# Designing an antibody against an EthD family reductase

The target is an EthD family reductase from Nitrososphaerota: MIKLMYILKRREGMSREEFREYWLKNHAPIVLKMPKLRKYVVNVSSGDSEFDGVAELWFDTADDMNTALKSEEGRAVVKDAGNFVSKAYVLTVEEHSLL

The starting antibody Fv, its heavy (HC) and light (LC) chains each numbered sequentially: VH: QVQLVQSGAEVKKPGSSVKVSCKASGGSFSKGVYSWVRQAPGQGLEWMGGIIPIWDMPNYAQKFQGRVTITADESTSTAYMELSSLRSEDTAVYYCARPLEGSILWWVALEVWGQGTLVTVSS VL: AIRMTQSPSSVSASVGDRVTITCRASQGIGRNLAWYQQKPGRAPKLLISTASRLQSGVPSRFSGGGSGRGFTLTISSLQLEDFATYYCQQSYDDEITFGQGTKVEIK

A model of the two together, with the target as the first chain:
């Protein structure tokens, strides 16, 4: 399995509550339409932090991930991010579950 | 310190194509967005499109859709812009540019600029 | 696409003058606006991001303001090196657009 992490800062002038609400109500349904997506977790910062949230996305393979990101649905995700995200940093990670 | 170095000036005939290169150094090529901006003589700045290299995800300004192709080669840390069906109105300086930070979103300020590539289209 | 309209198209000014350039967006863009300076034969240089945030190495005589649809760039005391063309850029939409430019000329 391949895991993507998106580390997010919210748009200027948006409250943390507005960021959380937009993400869960508006953005997440768009993400869930991506092909080959196995799991999606939204992590909203619970307190003061430099970053406002972390999105986690799982795919079976790197090829499946690339297919999803290049799809119409994947492009729609990136386009919609502009409504609530000012900066997005990406890591492709190797996940190790220890419990 | 990210630096962008572009290919040299070109003279082209109408109806041909041009491909301009933009080599990045001093940073992570794949963790960014690369934009192409042109400027005709005495005119303003005009965004043509860009690419997110890690996803091979191009985005084009509507005006250039169908004539421009933007690609990236991670192995050489080089972005490319190809403009086809050239006209005299395409005579311009072509810039590549990117944000300093490794954000992968299009809507960011362009902190680092290449030196520009003059493309002259004449018969 | 979001249209960016600058005014004036040009301004003639003297060293020491206060110069204000305006930029209007065709829709609300919050504070997602950048300002660039360009000298002849040179690539543009980012001065300000996020409407008011000065880039490293930019003199404090430059300031930016505004939000929503209306934005300003102010040069509090014009210097010889400030004679250039200035562009605004919306940093809100995925189709990036620039204002048409404002040329600041020596009087």
């Amino acid at each position: 399995m391949i895991k993507l992490m998106y580390i997010l800062k919210r748009r200027e002038g948006m409250s943390r509550e507005e960021f959380r609400e937009y993400w869960l109500k508006n953005h997440a349904p768009i993400v869930l339409k991506m092909p080959k997506l196995r799991k999606y977790v939204v992590n909203v910062s619970s307190g003061d932090s430099e970053f406002d949230g972390v999105a986690e996305l799982w795919f079976d393979t790197a090829d499946d991930m690339n297919t999803a990101l290049k799809s119409e649905e994947g492009r729609a995700v990136v386009k919609d991010a502009g409504n609530f995200v000012s900066k997005a940093y990406v890591l492709t990670v190797e996940e190790h579950s220890l419990l | 310190q990210v630096q962008l170095v572009q290919s040299g000036a070109e003279v082209k005939k109408p109806g041909s194509s041009v491909k301009v290169s933009c080599k990045a150094s001093g940073g992570s090529f794949s963790k960014g967005v690369y934009s192409w901006v042109r400027q005709a003589p005495g005119q303003g700045l005009e965004w043509m499109g860009g690419i997110i290299p890690i996803w091979d995800m191009p985005n084009y300004a509507q005006k250039f859709q169908g004539r421009v192709t933007i690609t990236a080669d991670e192995s050489t840390s080089t972005a490319y812009m190809e403009l086809s069906s050239l006209r005299s109105e395409d005579t311009a300086v072509y810039y590549c540019a990117r944000p300093l930070e490794g954000s992968i979103l299009w809507w960011v300020a362009l902190e680092v600029w290449g030196q520009g590539t003059l493309v002259t289209v004449s018969s | 696409a979001i249209r960016m309209t600058q005014s004036p198209s040009s301004v003639s000014a003297s060293v020491g003058d206060r110069v204000t350039i305006t930029c209007r967006a065709s829709q609300g863009i919050g504070r997602n606006l950048a300002w660039y300076q360009q000298k002849p034969g040179r690539a543009p240089k980012l001065l300000i991001s996020t409407a008011s945030r000065l880039q490293s190495g930019v003199p404090s005589r430059f300031s930016g303001g505004g939000s929503g649809r209306g934005f300003t760039l102010t040069i509090s005391s014009l210097q010889l090196e400030d004679f250039a063309t200035y562009y605004c850029q919306q940093s809100y939409d995925d189709e990036i657009t620039f204002g048409q430019g404002t040329k600041v000329e020596i009087k």

All structures and binding effects here are computed, not measured, and may be mistaken.

## Mutant 1

This mutant changes HC lysine 31 to asparagine, HC glycine 102 to aspartate, HC serine 103 to asparagine and LC asparagine 32 to arginine. It is predicted to improve binding and becomes the best design so far.

HC Asn31, in CDR-H1, packs against target Tyr89 and Val90 and hydrogen-bonds to the Val90 backbone, where lysine had no lasting contact. In CDR-H3, HC Asp102 rests on Tyr89, while HC Asn103 keeps serine's bond to the Ala88 backbone and adds one to Ser86. LC Arg32 reaches the Gly82 backbone, though HC Glu101 loses its bond to Tyr89. (Residues without HC or LC are always the target's.) Asparagine's amide suits exposed strand backbone, but no change can be credited alone.

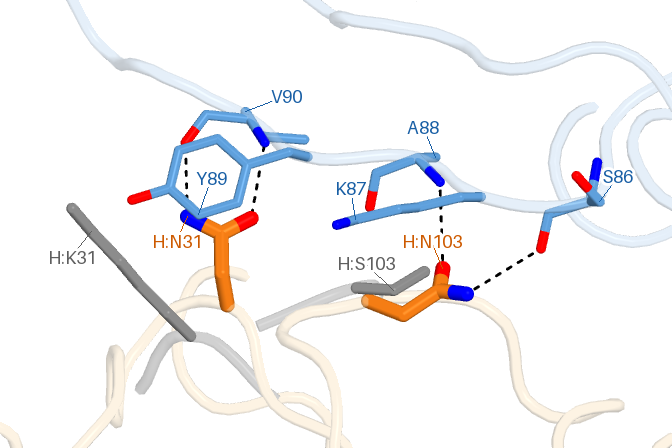
HC serine 103 and HC lysine 31 to asparagine beside target Ser86 to Val90, with old side chains gray, new ones orange and target residues blue. In every panel, a dashed line is a polar contact in that particular model; a bond that most other predictions lack is treated as absent in the text.

## Mutant 2

The changes are HC asparagine 31 to glycine, HC isoleucine 54 to valine, LC arginine 32 to tryptophan and LC arginine 53 to tyrosine. They are predicted to impair binding severely.

No reliable complex emerges, so only the old contacts offer clues. Glycine lacks the side chain that lay on Tyr89, valine shortens a contact with Val90, and tyrosine cannot replace the salt bridge from LC Arg53 to Glu12.

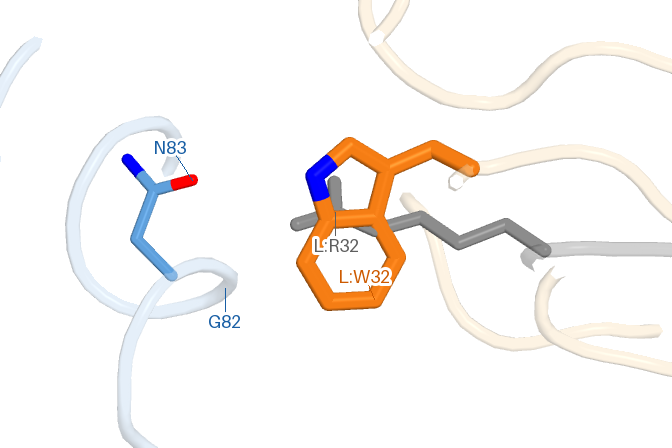
LC arginine 32 to tryptophan, near target Gly82 and Asn83.

## Mutant 3

HC isoleucine 54 to glutamate, with HC tryptophan 107 to arginine, is disfavored by the calculation.

HC Arg107 trades tryptophan's packing on helix residues Val78 and Ala81 for hydrogen bonds to Asn83 and the backbone of Lys79 and Gly82. HC Glu54 still touches Val90, but HC Asn31 and HC Trp55 no longer pack there. A charge against this nonpolar residue may cost more than the new bonds repay.

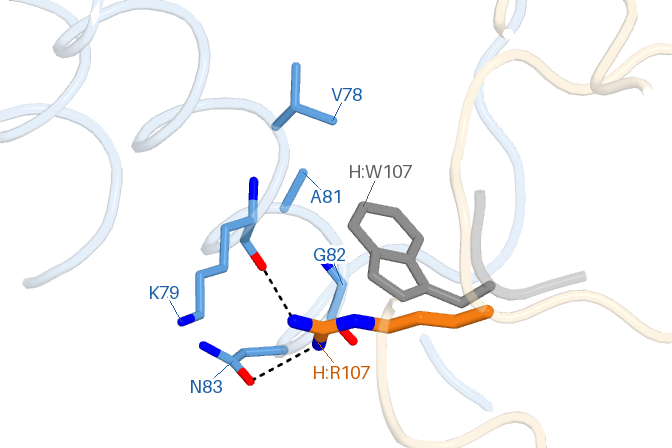
HC tryptophan 107 to arginine, with target Val78, Lys79 and Ala81 to Asn83.

## Mutant 4

In CDR-H2, we change HC isoleucine 54 to leucine, HC tryptophan 55 to valine, HC aspartate 56 to tyrosine and HC asparagine 59 to glutamate. The combination is predicted to be highly damaging.

Its position on the target is uncertain. HC Trp55 covered a largely hydrophobic patch of Leu4, Tyr6, Leu69 and Val90, which valine is probably too small to fill.

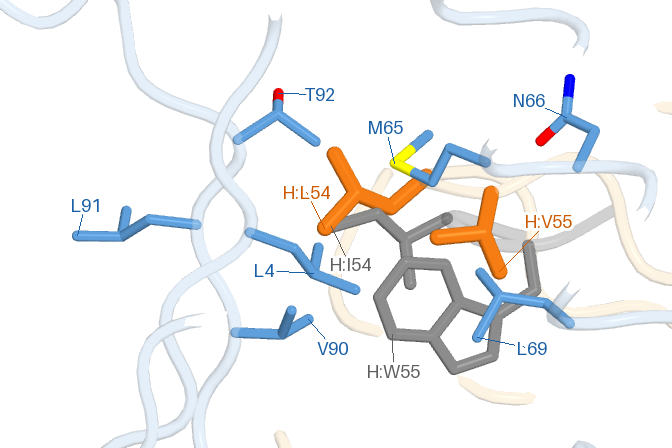
HC tryptophan 55 to valine and HC isoleucine 54 to leucine, near target Leu4, Leu69 and Val90.

## Mutant 5

This mutant combines HC asparagine 103 to lysine, HC leucine 105 to tryptophan, HC valine 108 to glycine and LC arginine 53 to asparagine. The calculation strongly disfavors it.

No trustworthy arrangement is found. HC Asn103 and HC Leu105 lay closely along the stretch from Val85 to Ala88. Lysine would bring positive charge near Lys87, and tryptophan may be too bulky for leucine's place.

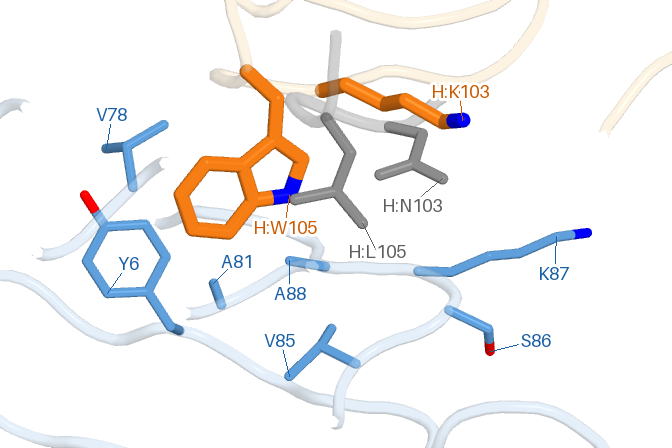
HC leucine 105 to tryptophan and HC asparagine 103 to lysine, along target Val85 to Ala88.

## Mutant 6

Here we change HC tryptophan 55 to arginine, HC asparagine 59 to phenylalanine, HC asparagine 103 to arginine and LC arginine 32 to asparagine. Binding is predicted to be greatly impaired.

Without a dependable model, causes remain guesses. HC Arg55 would push a charge into the patch around Leu69, while the LC reversion probably withdraws the bond to Gly82.

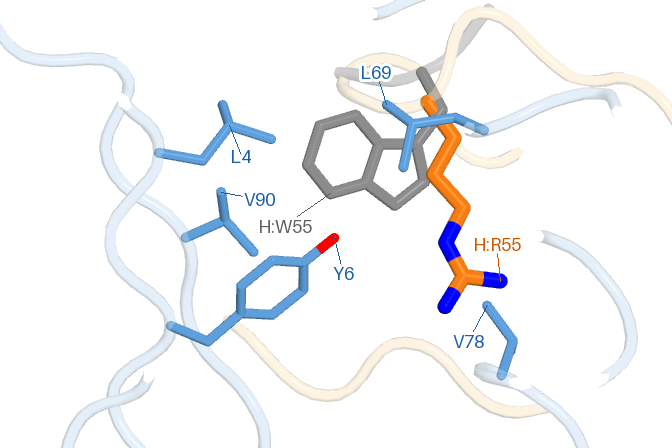
HC tryptophan 55 to arginine, overlaid on the earlier design's pose, with target Leu4, Tyr6, Leu69, Val78 and Val90.

## Mutant 7

HC isoleucine 54 to leucine, together with HC leucine 105 to valine, is predicted to be very damaging.

Both changes preserve hydrophobicity, yet the antibody cannot be placed with confidence. Shape may therefore matter: leucine branches differently from the isoleucine against Val90, and valine has less reach toward Val85 and its neighbors.

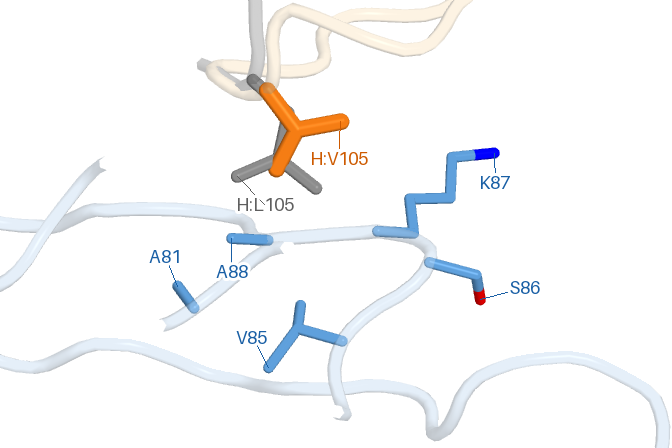
HC leucine 105 to valine, beside target Ala81 and Val85 to Ala88.

## Mutant 8

The next changes are HC isoleucine 54 to threonine, HC asparagine 59 to arginine, HC leucine 105 to serine and LC arginine 32 to lysine. They are heavily disfavored by the calculation.

The binding geometry is unresolved. Threonine and serine put small polar groups where hydrocarbon met Val90 and Val85, plausibly sacrificing the benefit of shielding those surfaces from water.

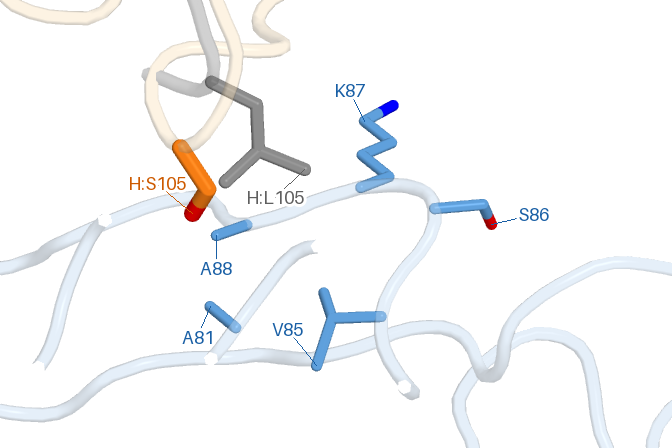
HC leucine 105 to serine, overlaid on the earlier design's pose, with target Ala81 and Val85 to Ala88.

## Mutant 9

HC tryptophan 107 to glutamine, with LC tyrosine 92 to asparagine, is predicted to improve binding greatly. This becomes the best design so far.

In CDR-L3, LC Asn92 hydrogen-bonds to Arg11, where tyrosine had no persistent contact. HC Gln107 keeps Gly82 but releases Val78 and Ala81. HC Met57 shifts from Leu69 to Arg75 and Val78, HC Trp55 bonds to Tyr6, and LC Arg53 loses its salt bridge to Glu12. The smaller amides may let the loops settle better, though their contributions cannot be separated.

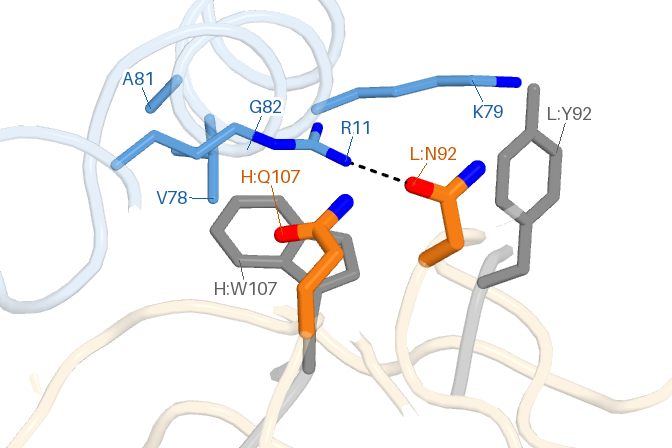
HC tryptophan 107 to glutamine and LC tyrosine 92 to asparagine, with target Arg11, Val78, Lys79, Ala81 and Gly82.

## Mutant 10

Changing HC aspartate 102 to phenylalanine and HC leucine 105 to methionine is predicted to impair binding.

HC Phe102 keeps Tyr89 and adds Phe51. HC Met105 retains Ala81 and Val85 but exchanges Ser86 for Lys87 and Ala88, while LC Asp94 leaves Lys79. These contacts do not readily explain the result; wider packing need not be better packing.

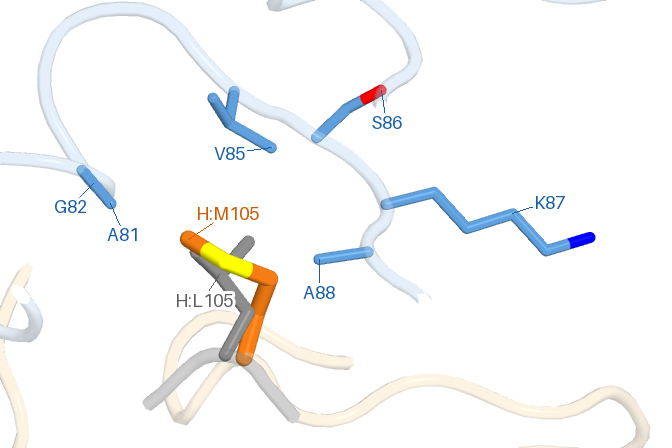
HC leucine 105 to methionine, near target Ala81, Gly82 and Val85 to Ala88.

## Mutant 11

This mutant changes HC tryptophan 55 to tyrosine, HC asparagine 59 to tyrosine, HC leucine 105 to phenylalanine and LC arginine 32 to lysine. It is predicted to be severely damaging.

No convincing complex results. In the best design so far, LC Arg32 forms a salt bridge with Glu12 and bonds to the backbone of Gly82 and Val85. Lysine keeps the charge but lacks the branched guanidinium group that can serve several partners. Phenylalanine may also crowd Ala81 and Val85.

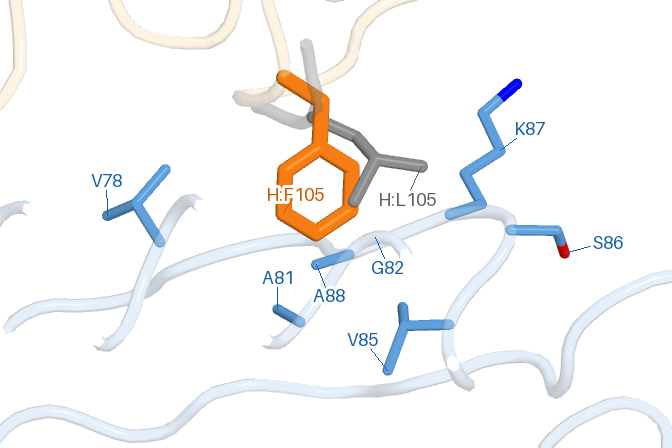
HC leucine 105 to phenylalanine, near target Val78, Ala81 and Val85 to Ala88.

## Mutant 12

We combine HC isoleucine 54 to threonine, HC proline 58 to alanine, HC isoleucine 104 to threonine and LC asparagine 92 to tryptophan. The calculation disfavors this by a wide margin.

Placement is again unreliable. Threonines would make the contacts with Val90 more polar, alanine could loosen the backbone that bonds to Arg75, and tryptophan cannot mimic the amide facing Arg11.

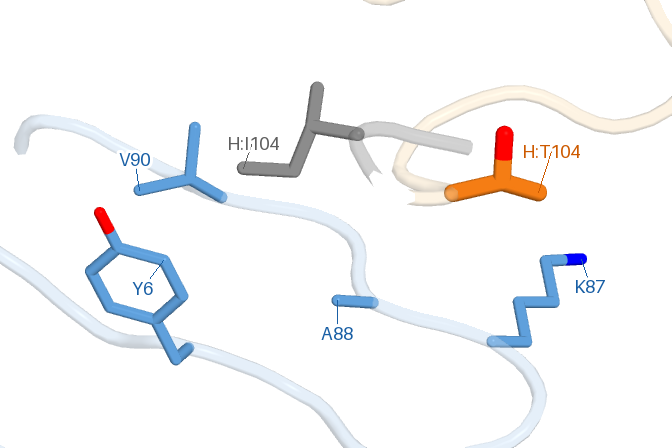
HC isoleucine 104 to threonine, overlaid on the earlier design's pose, with target Tyr6, Lys87, Ala88 and Val90.

## Mutant 13

HC serine 28 to tyrosine, paired with LC aspartate 94 to alanine, is predicted to be damaging.

Serine only grazed Tyr89, and tyrosine finds no lasting partner. LC Ala94 still touches Lys79 but offers no opposite charge. Elsewhere, HC Trp106 gains Lys79, but HC Ile54 loses Val90, HC Ile104 loses Tyr6 and HC Trp55 loses its bond to Tyr6, suggesting a poorer overall fit.

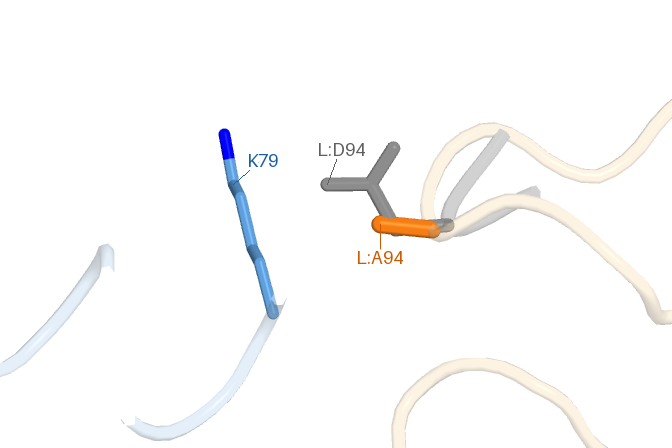
LC aspartate 94 to alanine, beside target Lys79.

## Mutant 14

Changing HC asparagine 31 to lysine and HC tryptophan 55 to phenylalanine is predicted to be tolerated, with little difference either way. The best design so far stands.

HC Lys31 keeps the bond to the Val90 backbone but stops packing on Tyr89. HC Phe55 gives up Leu4 and the hydrogen bond to Tyr6, yet retains the other packing and adds Val78. That hydrogen bond appears dispensable.

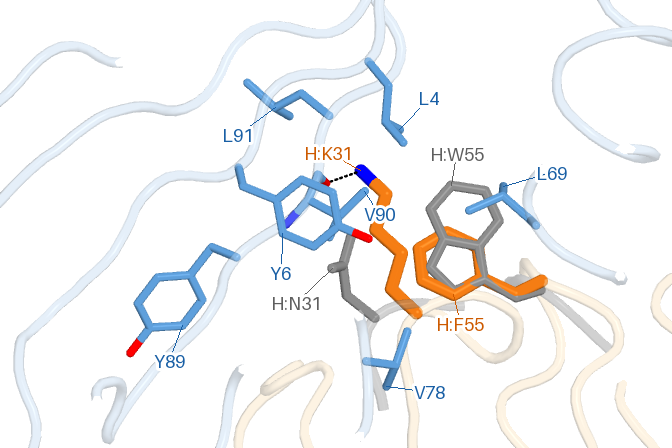
HC tryptophan 55 to phenylalanine and HC asparagine 31 to lysine, with target Leu4, Tyr6, Leu69, Val78, Tyr89 and Val90.

## Mutant 15

The changes are HC tryptophan 55 to tyrosine, HC asparagine 59 to valine, HC aspartate 102 to threonine and HC isoleucine 104 to threonine. Together they are predicted to impair binding sharply.

HC Tyr55 bonds to Tyr6 and gains Val78 but loses Leu4 and Val90. HC Thr104 adds a bond to the Ala88 backbone but stops packing on Tyr6 and Ala88. The other changed residues keep their contacts, while the LC loses some around Arg11, Glu12 and Val85. Hydroxyl groups may be unwelcome in this hydrophobic region, even with bonding partners.

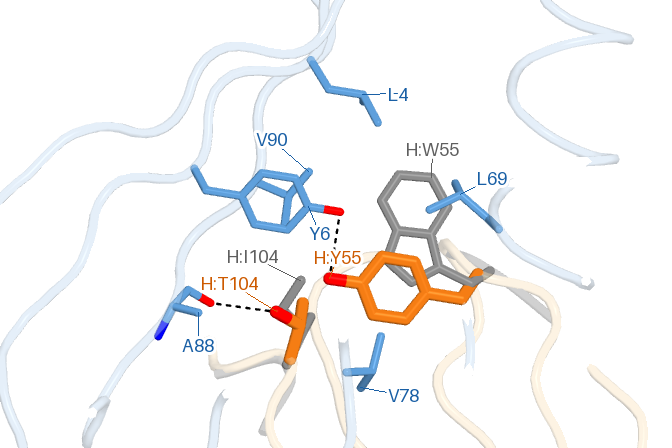
HC tryptophan 55 to tyrosine and HC isoleucine 104 to threonine, with target Leu4, Tyr6, Leu69, Val78, Ala88 and Val90.

## Mutant 16

HC glutamate 101 to glutamine, with LC aspartate 94 to tryptophan, is strongly disfavored by the calculation.

The salt bridge to Lys87 becomes a hydrogen bond, and a neutral ring replaces the acid against Lys79. HC Trp106 gains packing on the helix, but HC Asn31 and HC Ile54 lose their hold around Val90. Removing negative charge opposite these lysines is a plausible cause.

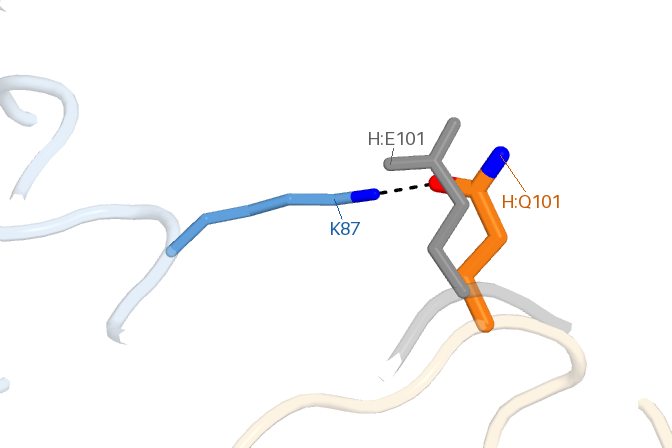
HC glutamate 101 to glutamine, facing target Lys87.

## Mutant 17

HC tryptophan 55 to phenylalanine, with HC isoleucine 104 to valine, is predicted to be advantageous and becomes the best design so far.

HC Phe55 cannot hydrogen-bond to Tyr6, but keeps all of tryptophan's packing partners and adds Val78. HC Val104 stops packing on Tyr6 and Ala88 while preserving its Val90 contact and backbone pairing with Ala88. HC Asp56 gains Lys70, and HC Trp106 gains Val78. Since phenylalanine brought no net gain in mutant 14, these smaller nonpolar residues may fit best together.

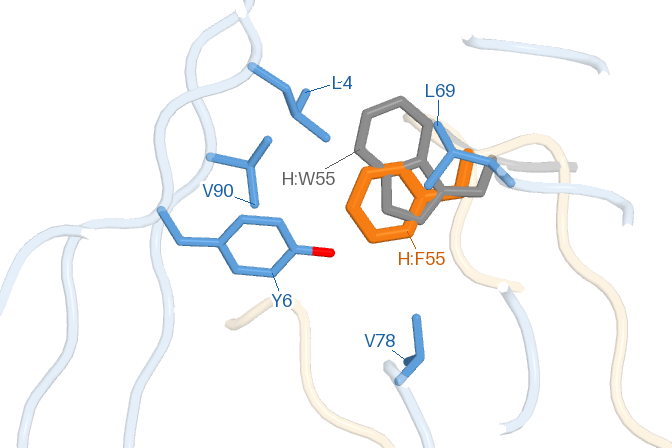
HC tryptophan 55 to phenylalanine, among target Leu4, Tyr6, Leu69, Val78 and Val90.

## Mutant 18

Changing HC isoleucine 52 to valine and LC threonine 50 to valine is predicted to be highly damaging.

HC Val52 loses a faint contact with Val78, and LC Val50 only brushes Glu12, where threonine packed. Despite gains elsewhere, HC Phe55 leaves Val78 and HC Asp56 loses its salt bridge to Lys70. The isoleucine may support CDR-H2, and a hydroxyl may suit Glu12 better, but the size of the effect is not fully explained.

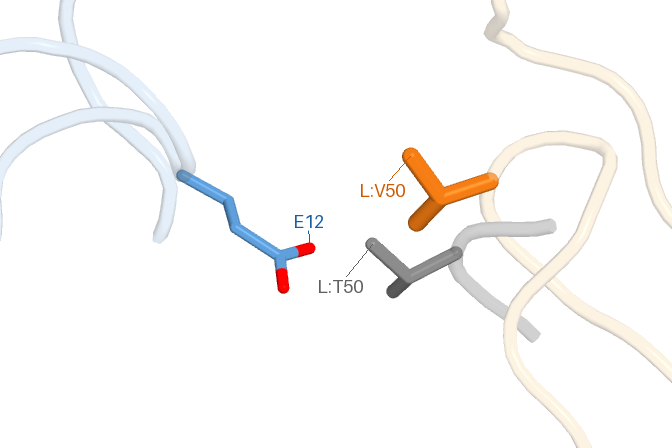
LC threonine 50 to valine, beside target Glu12.

## What this target wants

The overall best is mutant 17, which carries forward the changes of mutants 1 and 9 and is predicted to bind far better than the start: VH: QVQLVQSGAEVKKPGSSVKVSCKASGGSFSNGVYSWVRQAPGQGLEWMGGIIPIFDMPNYAQKFQGRVTITADESTSTAYMELSSLRSEDTAVYYCARPLEDNVLWQVALEVWGQGTLVTVSS VL: AIRMTQSPSSVSASVGDRVTITCRASQGIGRRLAWYQQKPGRAPKLLISTASRLQSGVPSRFSGGGSGRGFTLTISSLQLEDFATYYCQQSNDDEITFGQGTKVEIK

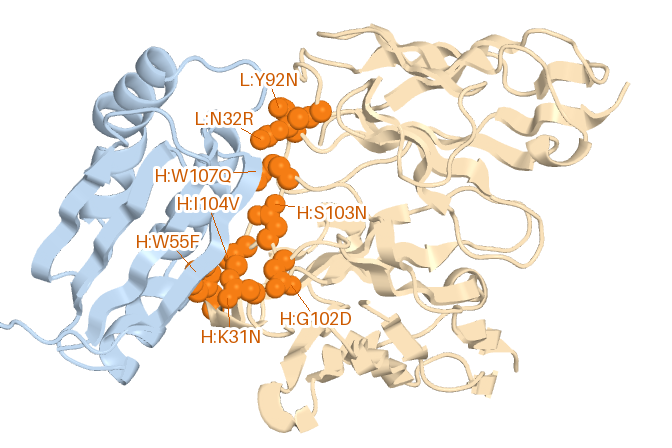
The final complex, with the target pale blue, the binder pale orange and side chains that differ from the start as orange spheres.

The predictions favor well-fitted nonpolar side chains on the hydrophobic surface: HC Phe55 against Leu4, Tyr6, Leu69, Val78 and Val90, HC Ile54 and HC Val104 on Val90, and HC Leu105 against Ala81 and Val85.

Along exposed backbone they favor hydrogen bonding, from HC Asn31 to Val90, HC Asn103 to Ser86 and Ala88, the HC Val104 backbone to Ala88, and HC Gln107 to Lys79. Around the charged residues they favor complementary partners: HC Asp56 for Lys70, HC Glu101 for Lys87, LC Asp94 for Lys79, LC Arg32 for Glu12, and the neutral LC Asn92 for Arg11.

They argue against replacing HC Ile54, HC Leu105 or LC Arg32, placing charges or hydroxyls in the hydrophobic patch, and removing the acids that face lysines. Because every mutant combines changes, these preferences are inferences rather than isolated effects.